Side-chain replacements in a nanobody against a CENP-V/GFA domain protein

The target was a CENP-V/GFA domain-containing protein from Mastigocoleus testarum BC008, possibly one domain of it: MRQKLTGGCLCKSIRYEVDEVFDSGYCHCSMCRKLSGAPVLVWGVVKAPYFRLVKGTPTEYASSENGIRGFCPTCGSQLFYRNKVSDDIEINLGTLDNPELVEPKVHVFTDNQLSWFQLSDSLPRYQDNVIPDPEYRSGNSQ

The starting binder was a nanobody: EVQLVESGGGLVQAGGSLRLSCVASGIPLSDYSNAWYRQPPGNERDWVATIFFGSTSYADSVKGRFTVSRDNAKNTLYLQMNSLEPEDTATYYCWDSKDDIWGQGTLVTVSS

In silico complex, binder last:
């Protein structure tokens, strides 16, 4: 069933719509920590036909050979990750207007999880990426 | 060095059409998103249209009249402008999302 979601950056100069989030999880990798400034980043996978920019356009930073990170150049909000060779985009769930409509389903890269940051859920936990597909998720574990 | 060069601007009567081009060098446009912005005389730069992740989006003021497209083989971004109105008079800028790169602009003047 299609689930329409809206979101954007803090300053509202960039707005997007999402028809469906296919998958979701917590990323504990060091790249996600450094880019967000938070101990973990919570992502939702969206396929290209289901994602639309409705206002503004993010600036993009090439964080690895194939990995690209989108952000608002005005307020700095980190909006998404994508891989150049993938049809998928991973939105940062904290940028949704109603983030409680999408619940994370997994923890990945827990080998980089900070020892003082713990969550008490019973979700599956993987030391590295659950799906070993470099086209889907870019970057090196750190 | 990355460069974006716009062309195709000029004087056109209201109701007319123009096609703007932006040729990129030093960067493959297909790896990133691309947009057109415009700056009306004496005003701030406004967003017009974007190609992002295989889809297009438009400002409300141009929706249905303007079409953005990209030719990856020519590394060129286009803006087809139809049903032009005097309020469309502006300098039009090409933009690439990688490191916020801008062209020099091309002037479009729409007369009544």
């Amino acid at each position: 069933m299609r689930q329409k979601l809206t979101g954007g950056c803090l300053c509202k100069s960039i707005r997007y719509e999402v028809d469906e989030v296919f998958d979701s999880g917590y990323c504990h990798c060091s790249m996600c920590r450094k880019l967000s400034g938070a101990p973990v980043l919570v992502w939702g996978v969206v396929k290209a036909p289901y994602f639309r920019l409705v206002k503004g356009t993010p600036t993009e930073y090439a964080s690895s050979e194939n990995g690209i990170r989108g952000f608002c150049p005005t307020c700095g909000s980190q909006l998404f990750y994508r891989n150049k060779v993938s049809d998928d985009i991973e939105i940062n769930l904290g940028t949704l207007d109603n983030p409680e409509l999408v619940e994370p389903k997994v923890h990945v890269f827990t080998d980089n999880q900070l020892s003082w940051f713990q969550l008490s859920d019973s979700l599956p936990r993987y030391q590295d990426n659950v799906i070993p597909d470099p086209e889907y998720r870019s970057g090196n574990s750190q | 060095e990355v460069q974006l060069v716009e062309s195709g601007g000029g004087l056109v009567q209201a109701g007319g059409s123009l096609r703007l081009s932006c040729v990129a060098s030093g960067i493959p446009l297909s790896d990133y998103s691309n947009a057109w912005y415009r700056q009306p005389p004496g005003n701030e730069r406004d967003w017009v249209a974007t190609i992002f992740f295989g889809s297009t989006s438009y400002a409300d003021s141009v929706k249905g009249r303007f079409t953005v497209s990209r030719d990856n083989a020519k590394n060129t971004l286009y803006l087809q402008m139809n049903s032009l109105e005097p309020e469309d008079t502006a300098t039009y800028y090409c933009w690439d999302s990688k490191d916020d790169i801008w062209g020099q602009g091309t002037l479009v003047t729409v007369s009544s």

The site lay across several target strands and loops. In the binder's CDR1, D31 paired with target K84 and Y32 rested on target I68. In CDR2, F52 lay against target F51, L53, F80 and I89, with F53 alongside, while T50 hydrogen-bonded to target T57. CDR3 ran along target residues 57 to 60.

Numbering is sequential along each chain, not by an antibody scheme. All structures and outcomes were computed, and none was measured. Each mutant was built on the best design so far, the incumbent, and compared with it. Replacements are always in the binder.

For Y32K + W95F, binding was expected to be weaker than the incumbent's. Y32 in CDR1 had covered target I68, and W95 in CDR3 had lain against target T57, P58 and T59. Both replacements reduced aromatic surface, which may have mattered, but the mutant could not be placed reliably on the target.

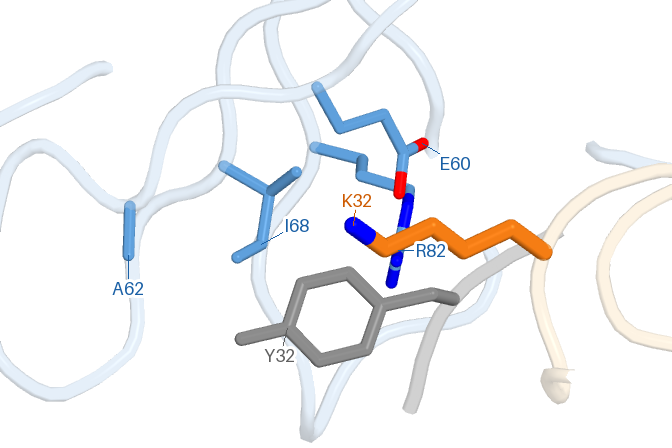
Y32K beside target E60, A62, I68 and R82, with the old side chain gray, the new one orange and target residues blue. Here and below, any dashes link polar atoms that lie close in one sampled model; the description keeps to bonds found in a majority of the models.

Carrying F53L + S97A, the binder was predicted to bind better. In CDR2, leucine kept the phenylalanine's contacts with target A48, R82 and I89 but let go of D87 and D88. In CDR3, alanine gave up the serine's side-chain hydrogen bond to target E60, kept the bond between their backbones and added packing on target T59. Binder Y32 also reached target E60. Neither ring nor hydroxyl appeared essential, though the credit could not be divided. This mutant became the incumbent.

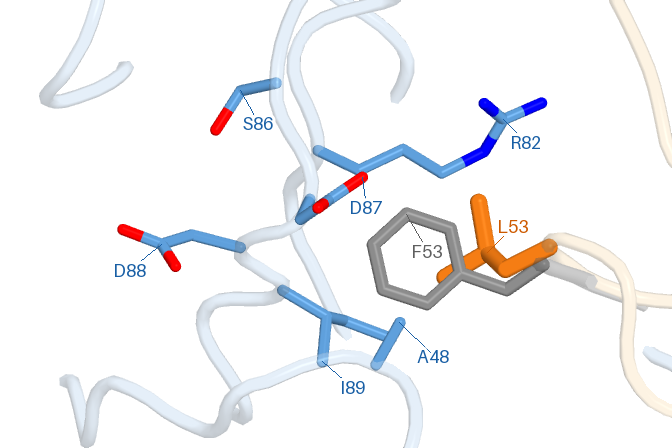
F53L among target A48, R82, S86, D87, D88 and I89.

When S55F was introduced, the modelled binding loosened. S55 in CDR2 had made no lasting contact with the target, and the mutant had no dependable pose, so contacts did not explain the loss. A bulky ring may have crowded the interface or disturbed the loop.

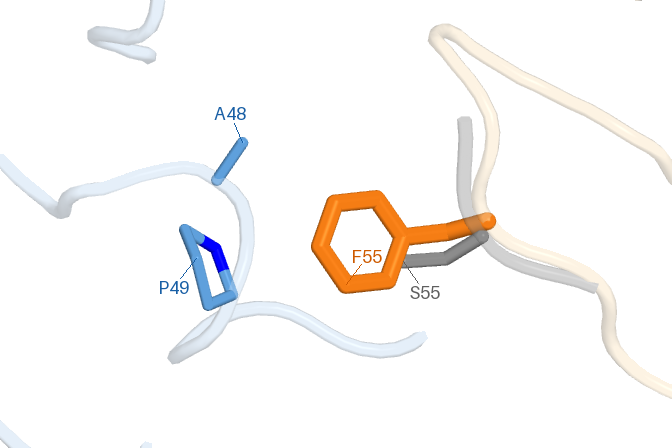
S55F near target A48 and P49, laid onto the earlier design's pose.

Mutant A97K + D100Y behaved in the computation as a severely compromised binder. In CDR3, A97 had sat against target T59 and E60, while D100 only grazed T59. No trustworthy pose emerged. Lysine might seem a natural partner for the glutamate, but a long side chain may not fit where two backbones meet.

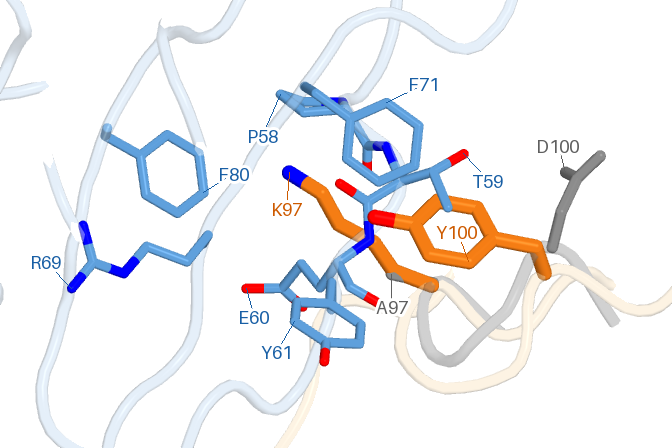
A97K + D100Y near target P58, T59, E60 and Y61, laid onto the earlier design's pose.

The predicted result of S33N + S57I was a large loss. S33 in CDR1 had hydrogen-bonded to target E60 through both backbone and side chain, and S57 in CDR2 had bonded to the backbone of target L53. Isoleucine has no polar group to offer, and asparagine reaches farther than serine, so either site could have suffered. The mutant's position remained uncertain.

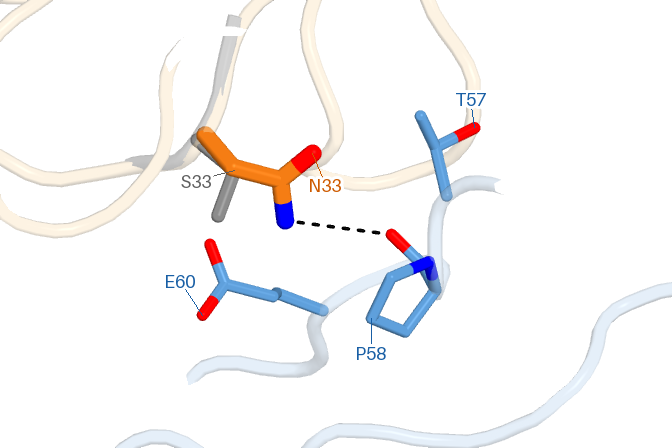
S33N beside target T57, P58 and E60.

Y32G + D100N was computed to be a setback for binding. Glycine removed the CDR1 ring that had lain on target E60 and I68, whereas asparagine neutralized a CDR3 residue that hardly met the target. The missing ring seemed the likelier cause, but there was no reliable pose to check.

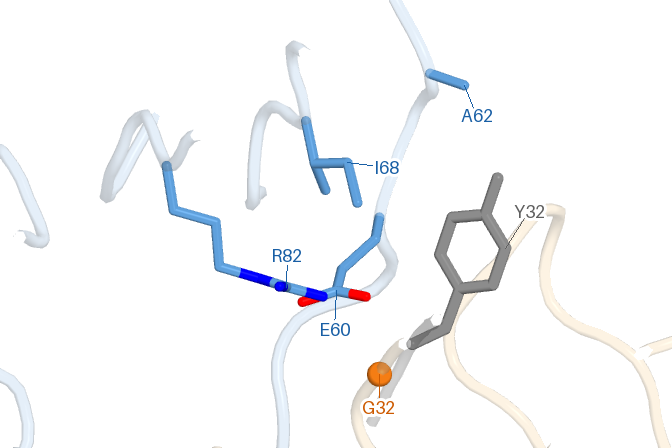
Y32G near target E60, A62, I68 and R82.

For A97N, binding was expected to fall below the incumbent's. The alanine had fitted against target T59 and E60, and its replacement left the complex unresolved. As a lone change, it suggested that this CDR3 position disfavored even a moderately larger polar side chain.

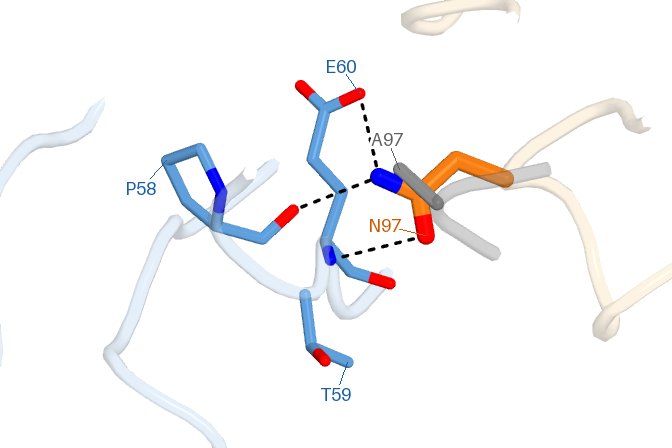
A97N beside target P58, T59 and E60.

With D31T + D99N, predicted binding was greatly impaired. D31 had formed a salt bridge with target K84 and a backbone hydrogen bond to target R82, while D99 in CDR3 had bonded backbone to backbone with target E60. The mutant could not be docked with confidence. Asparagine could in principle keep a backbone bond, but threonine could not keep a salt bridge, so suspicion fell on position 31.

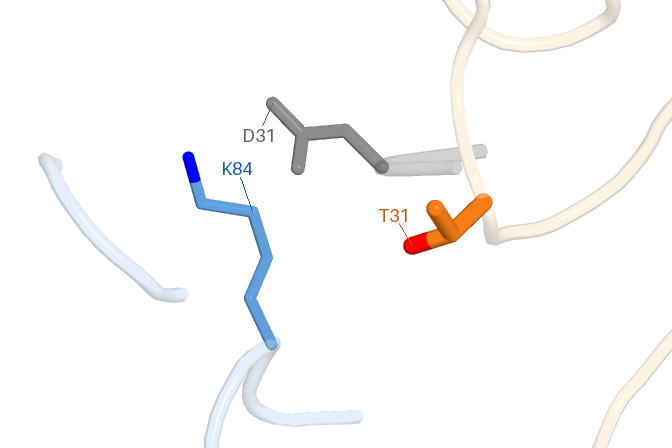
D31T near target K84, laid onto the earlier design's pose.

Introducing S57R + K98N gave much looser binding in the model. S57 had bonded to the backbone of target L53, and K98 in CDR3 had merely brushed target E60 and A62. Arginine may have been too long for the serine's place, though without a settled pose the lost lysine could not be excluded.

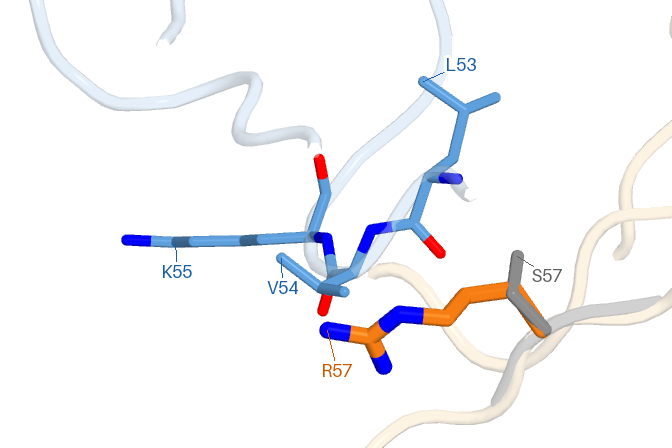
S57R near target L53, V54 and K55, laid onto the earlier design's pose.

Mutant S33A + A97K was modelled as a far poorer binder. Both positions had contacted target E60. Alanine removed the hydroxyl that bonded to it, and lysine again put bulk beside the paired backbones. No credible placement was found, and either change could have been responsible.

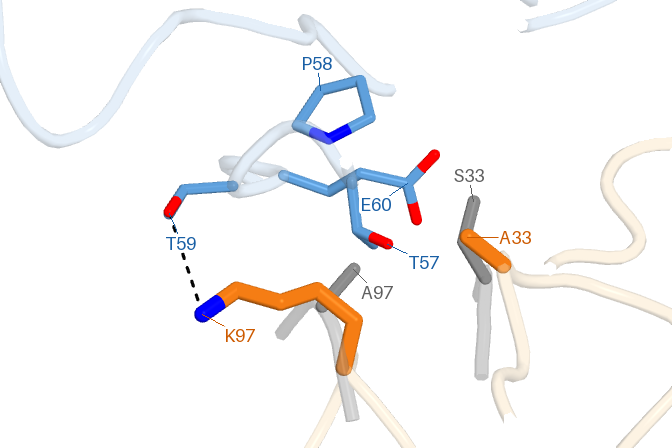
S33A + A97K near target T57, P58, T59 and E60.

The prediction for D100R was a gain. Where the aspartate had only skimmed target T59, arginine packed against it, plausibly through its longer aliphatic stem. No new salt bridge appeared. Elsewhere, binder T50 gained a hydrogen bond to the backbone of target G56 and binder S57 met target V54, while W95 lost target T59 and D99 lost its backbone bond to target E60. This mutant became the incumbent.

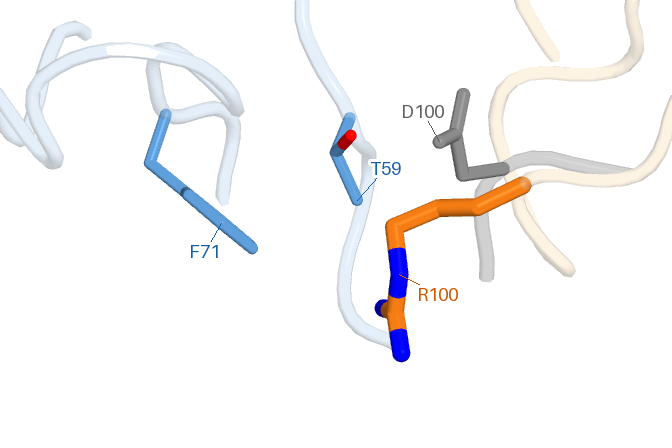
D100R with target T59 and F71.

D31F + A97Y amounted to a heavy predicted loss. Phenylalanine removed the charge that paired with target K84, and tyrosine set a large ring where alanine had lain close to target E60. Either could have been harmful, and the pose was too uncertain to tell.

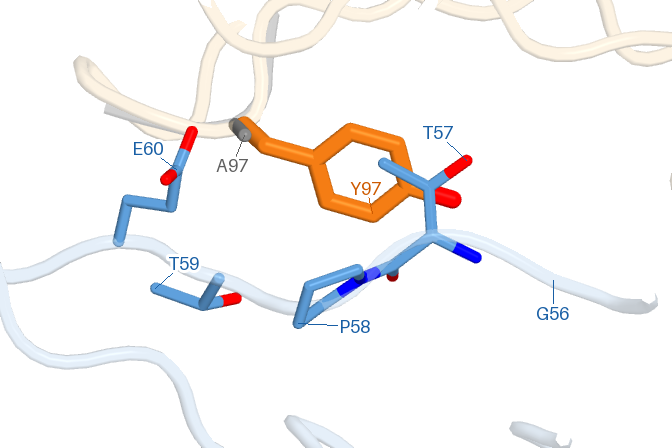
A97Y near target G56, T57, P58, T59 and E60, laid onto the earlier design's pose.

For S57R + A97Y, binding was expected to be far weaker. S57 had adjoined target L53 and V54, and A97 target E60. Both were small residues close to the target's backbone, so crowding was a reasonable inference, although the model gave no firm arrangement.

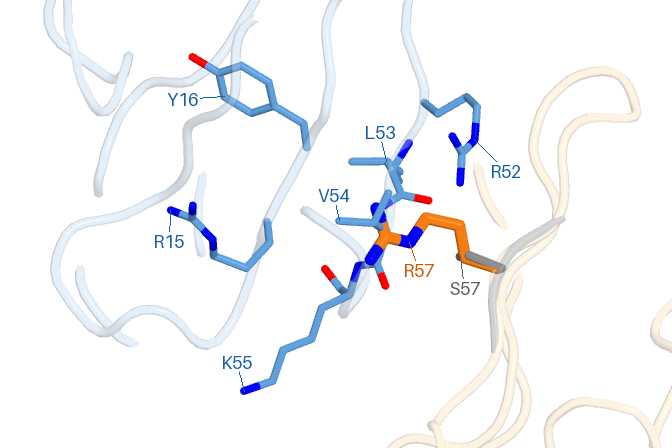
S57R near target R52, L53, V54 and K55, laid onto the earlier design's pose.

Carrying D31L + Y32S, the binder was predicted to be badly impaired. These CDR1 replacements took away both the acid facing target K84 and the ring covering target E60 and I68. With no convincing pose, their effects could not be separated.

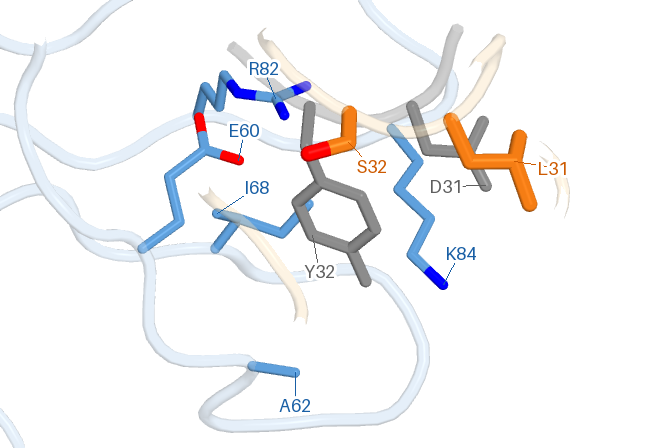
D31L + Y32S near target E60, A62, I68, R82 and K84.

When D31Y + T50N was introduced, modelled binding loosened sharply. Tyrosine could not reproduce the salt bridge to target K84. T50 had packed on target T57 and hydrogen-bonded to it and to the backbone of target G56, a fit that asparagine, though polar, might not match. The mutant's placement was doubtful.

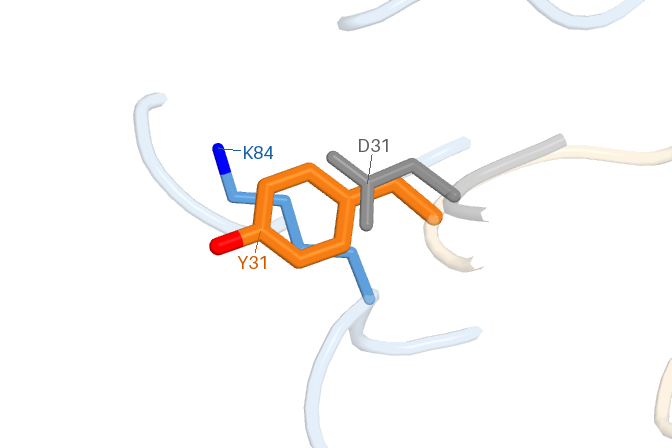
D31Y beside target K84.

Mutant L53I + A97V behaved in the computation as an improved binder. The incumbent's leucine had touched target R82 and I89, and isoleucine kept both and regained A48. Valine preserved the packing and backbone bond with target E60, so position 97 had room for a little nonpolar branching. Binder W47, in the framework, gained packing on target V54 and a hydrogen bond to target T57, and binder S57 shifted its packing from target V54 to L53. The contacts of Y32 with target E60 and of T50 with target G56 lapsed. The pair, neither tested alone, was carried into the new incumbent.

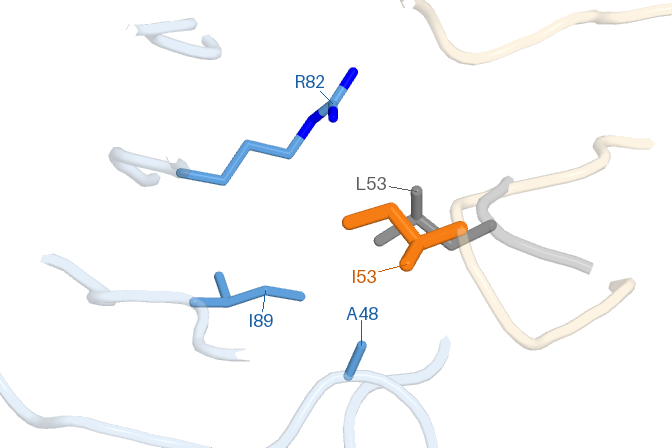
L53I among target A48, R82 and I89.

The computed result of W95Q + V97N was a large loss. Tryptophan had rested on target T57, but glutamine made no persistent contact. Asparagine kept the backbone bond to target E60 and added a hydrogen bond to target T57, yet lost the valine's packing. Binder Y37 came against target T57, while W47 lost its bond to that residue. The new hydrogen bond apparently did not repay the loss of nonpolar contact.

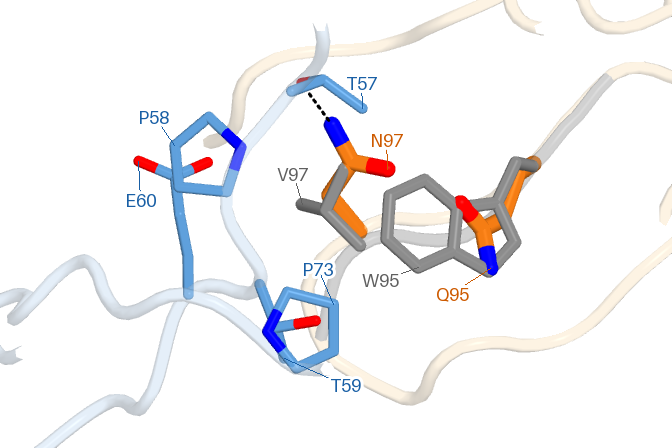
W95Q + V97N near target T57, P58, T59, E60 and P73.

I53M + S57N was predicted to benefit binding. Methionine kept the contacts with target A48, R82 and I89 and extended to D87, perhaps helped by its flexible chain. Asparagine retained the serine's packing on target L53 and its hydrogen bond to that residue's backbone. The added contact was at position 53, but neither replacement was isolated. This mutant became the incumbent.

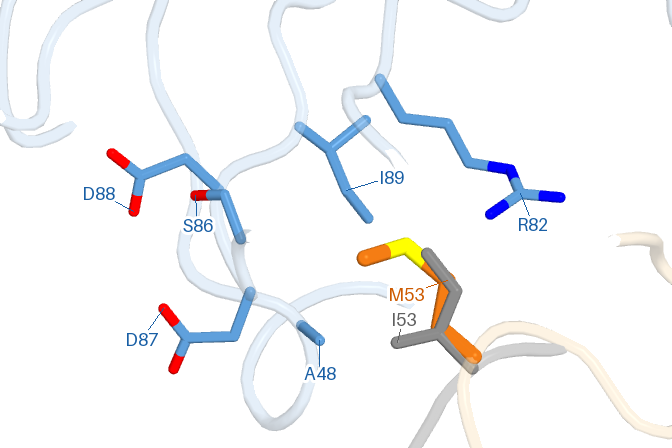
I53M among target A48, R82, S86, D87, D88 and I89.

That design, differing from the start by F53M + S57N + S97V + D100R, was the best overall. It was predicted to bind far better than the starting nanobody, with moderate confidence in its interface: EVQLVESGGGLVQAGGSLRLSCVASGIPLSDYSNAWYRQPPGNERDWVATIFMGSTNYADSVKGRFTVSRDNAKNTLYLQMNSLEPEDTATYYCWDVKDRIWGQGTLVTVSS

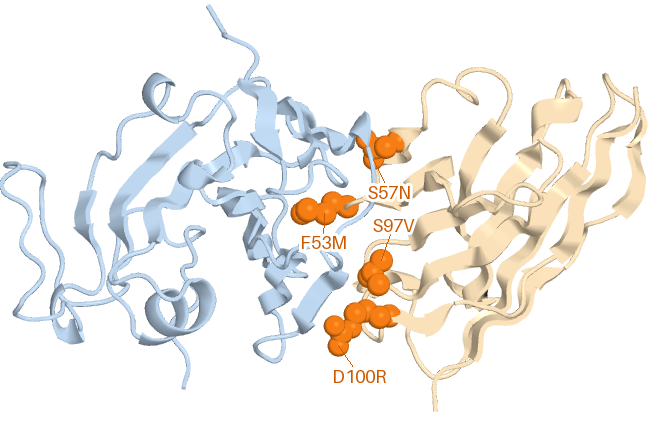
The final complex, with the target pale blue, the binder pale orange and the side chains that differ from the start as orange spheres.

The predictions favored a binder that combined nonpolar packing in CDR2 with close hydrogen bonding around target T57 and E60. Binder F52, never varied, covered target F51, L53, F80, R82 and I89. Beside it, position 53 suited an aliphatic side chain such as methionine against target A48, R82 and I89. Position 57 suited a compact polar residue, serine or asparagine, able to bond to the backbone of target L53. Position 97 favored alanine or valine against target E60, and position 100 favored arginine over aspartate against target T59. Framework Y37 and W47 also bonded to target T57 in the final model.

The predictions also favored keeping an acid at 31 for target K84, an aromatic ring at 32 for target I68, serine at 33 for target E60, and T50 and W95 near target T57, although these were only ever replaced alongside another residue. The clearest things to avoid were phenylalanine at 55 and asparagine at 97, each unfavorable alone. Paired replacements also argued against lysine or tyrosine at 97 and isoleucine or arginine at 57.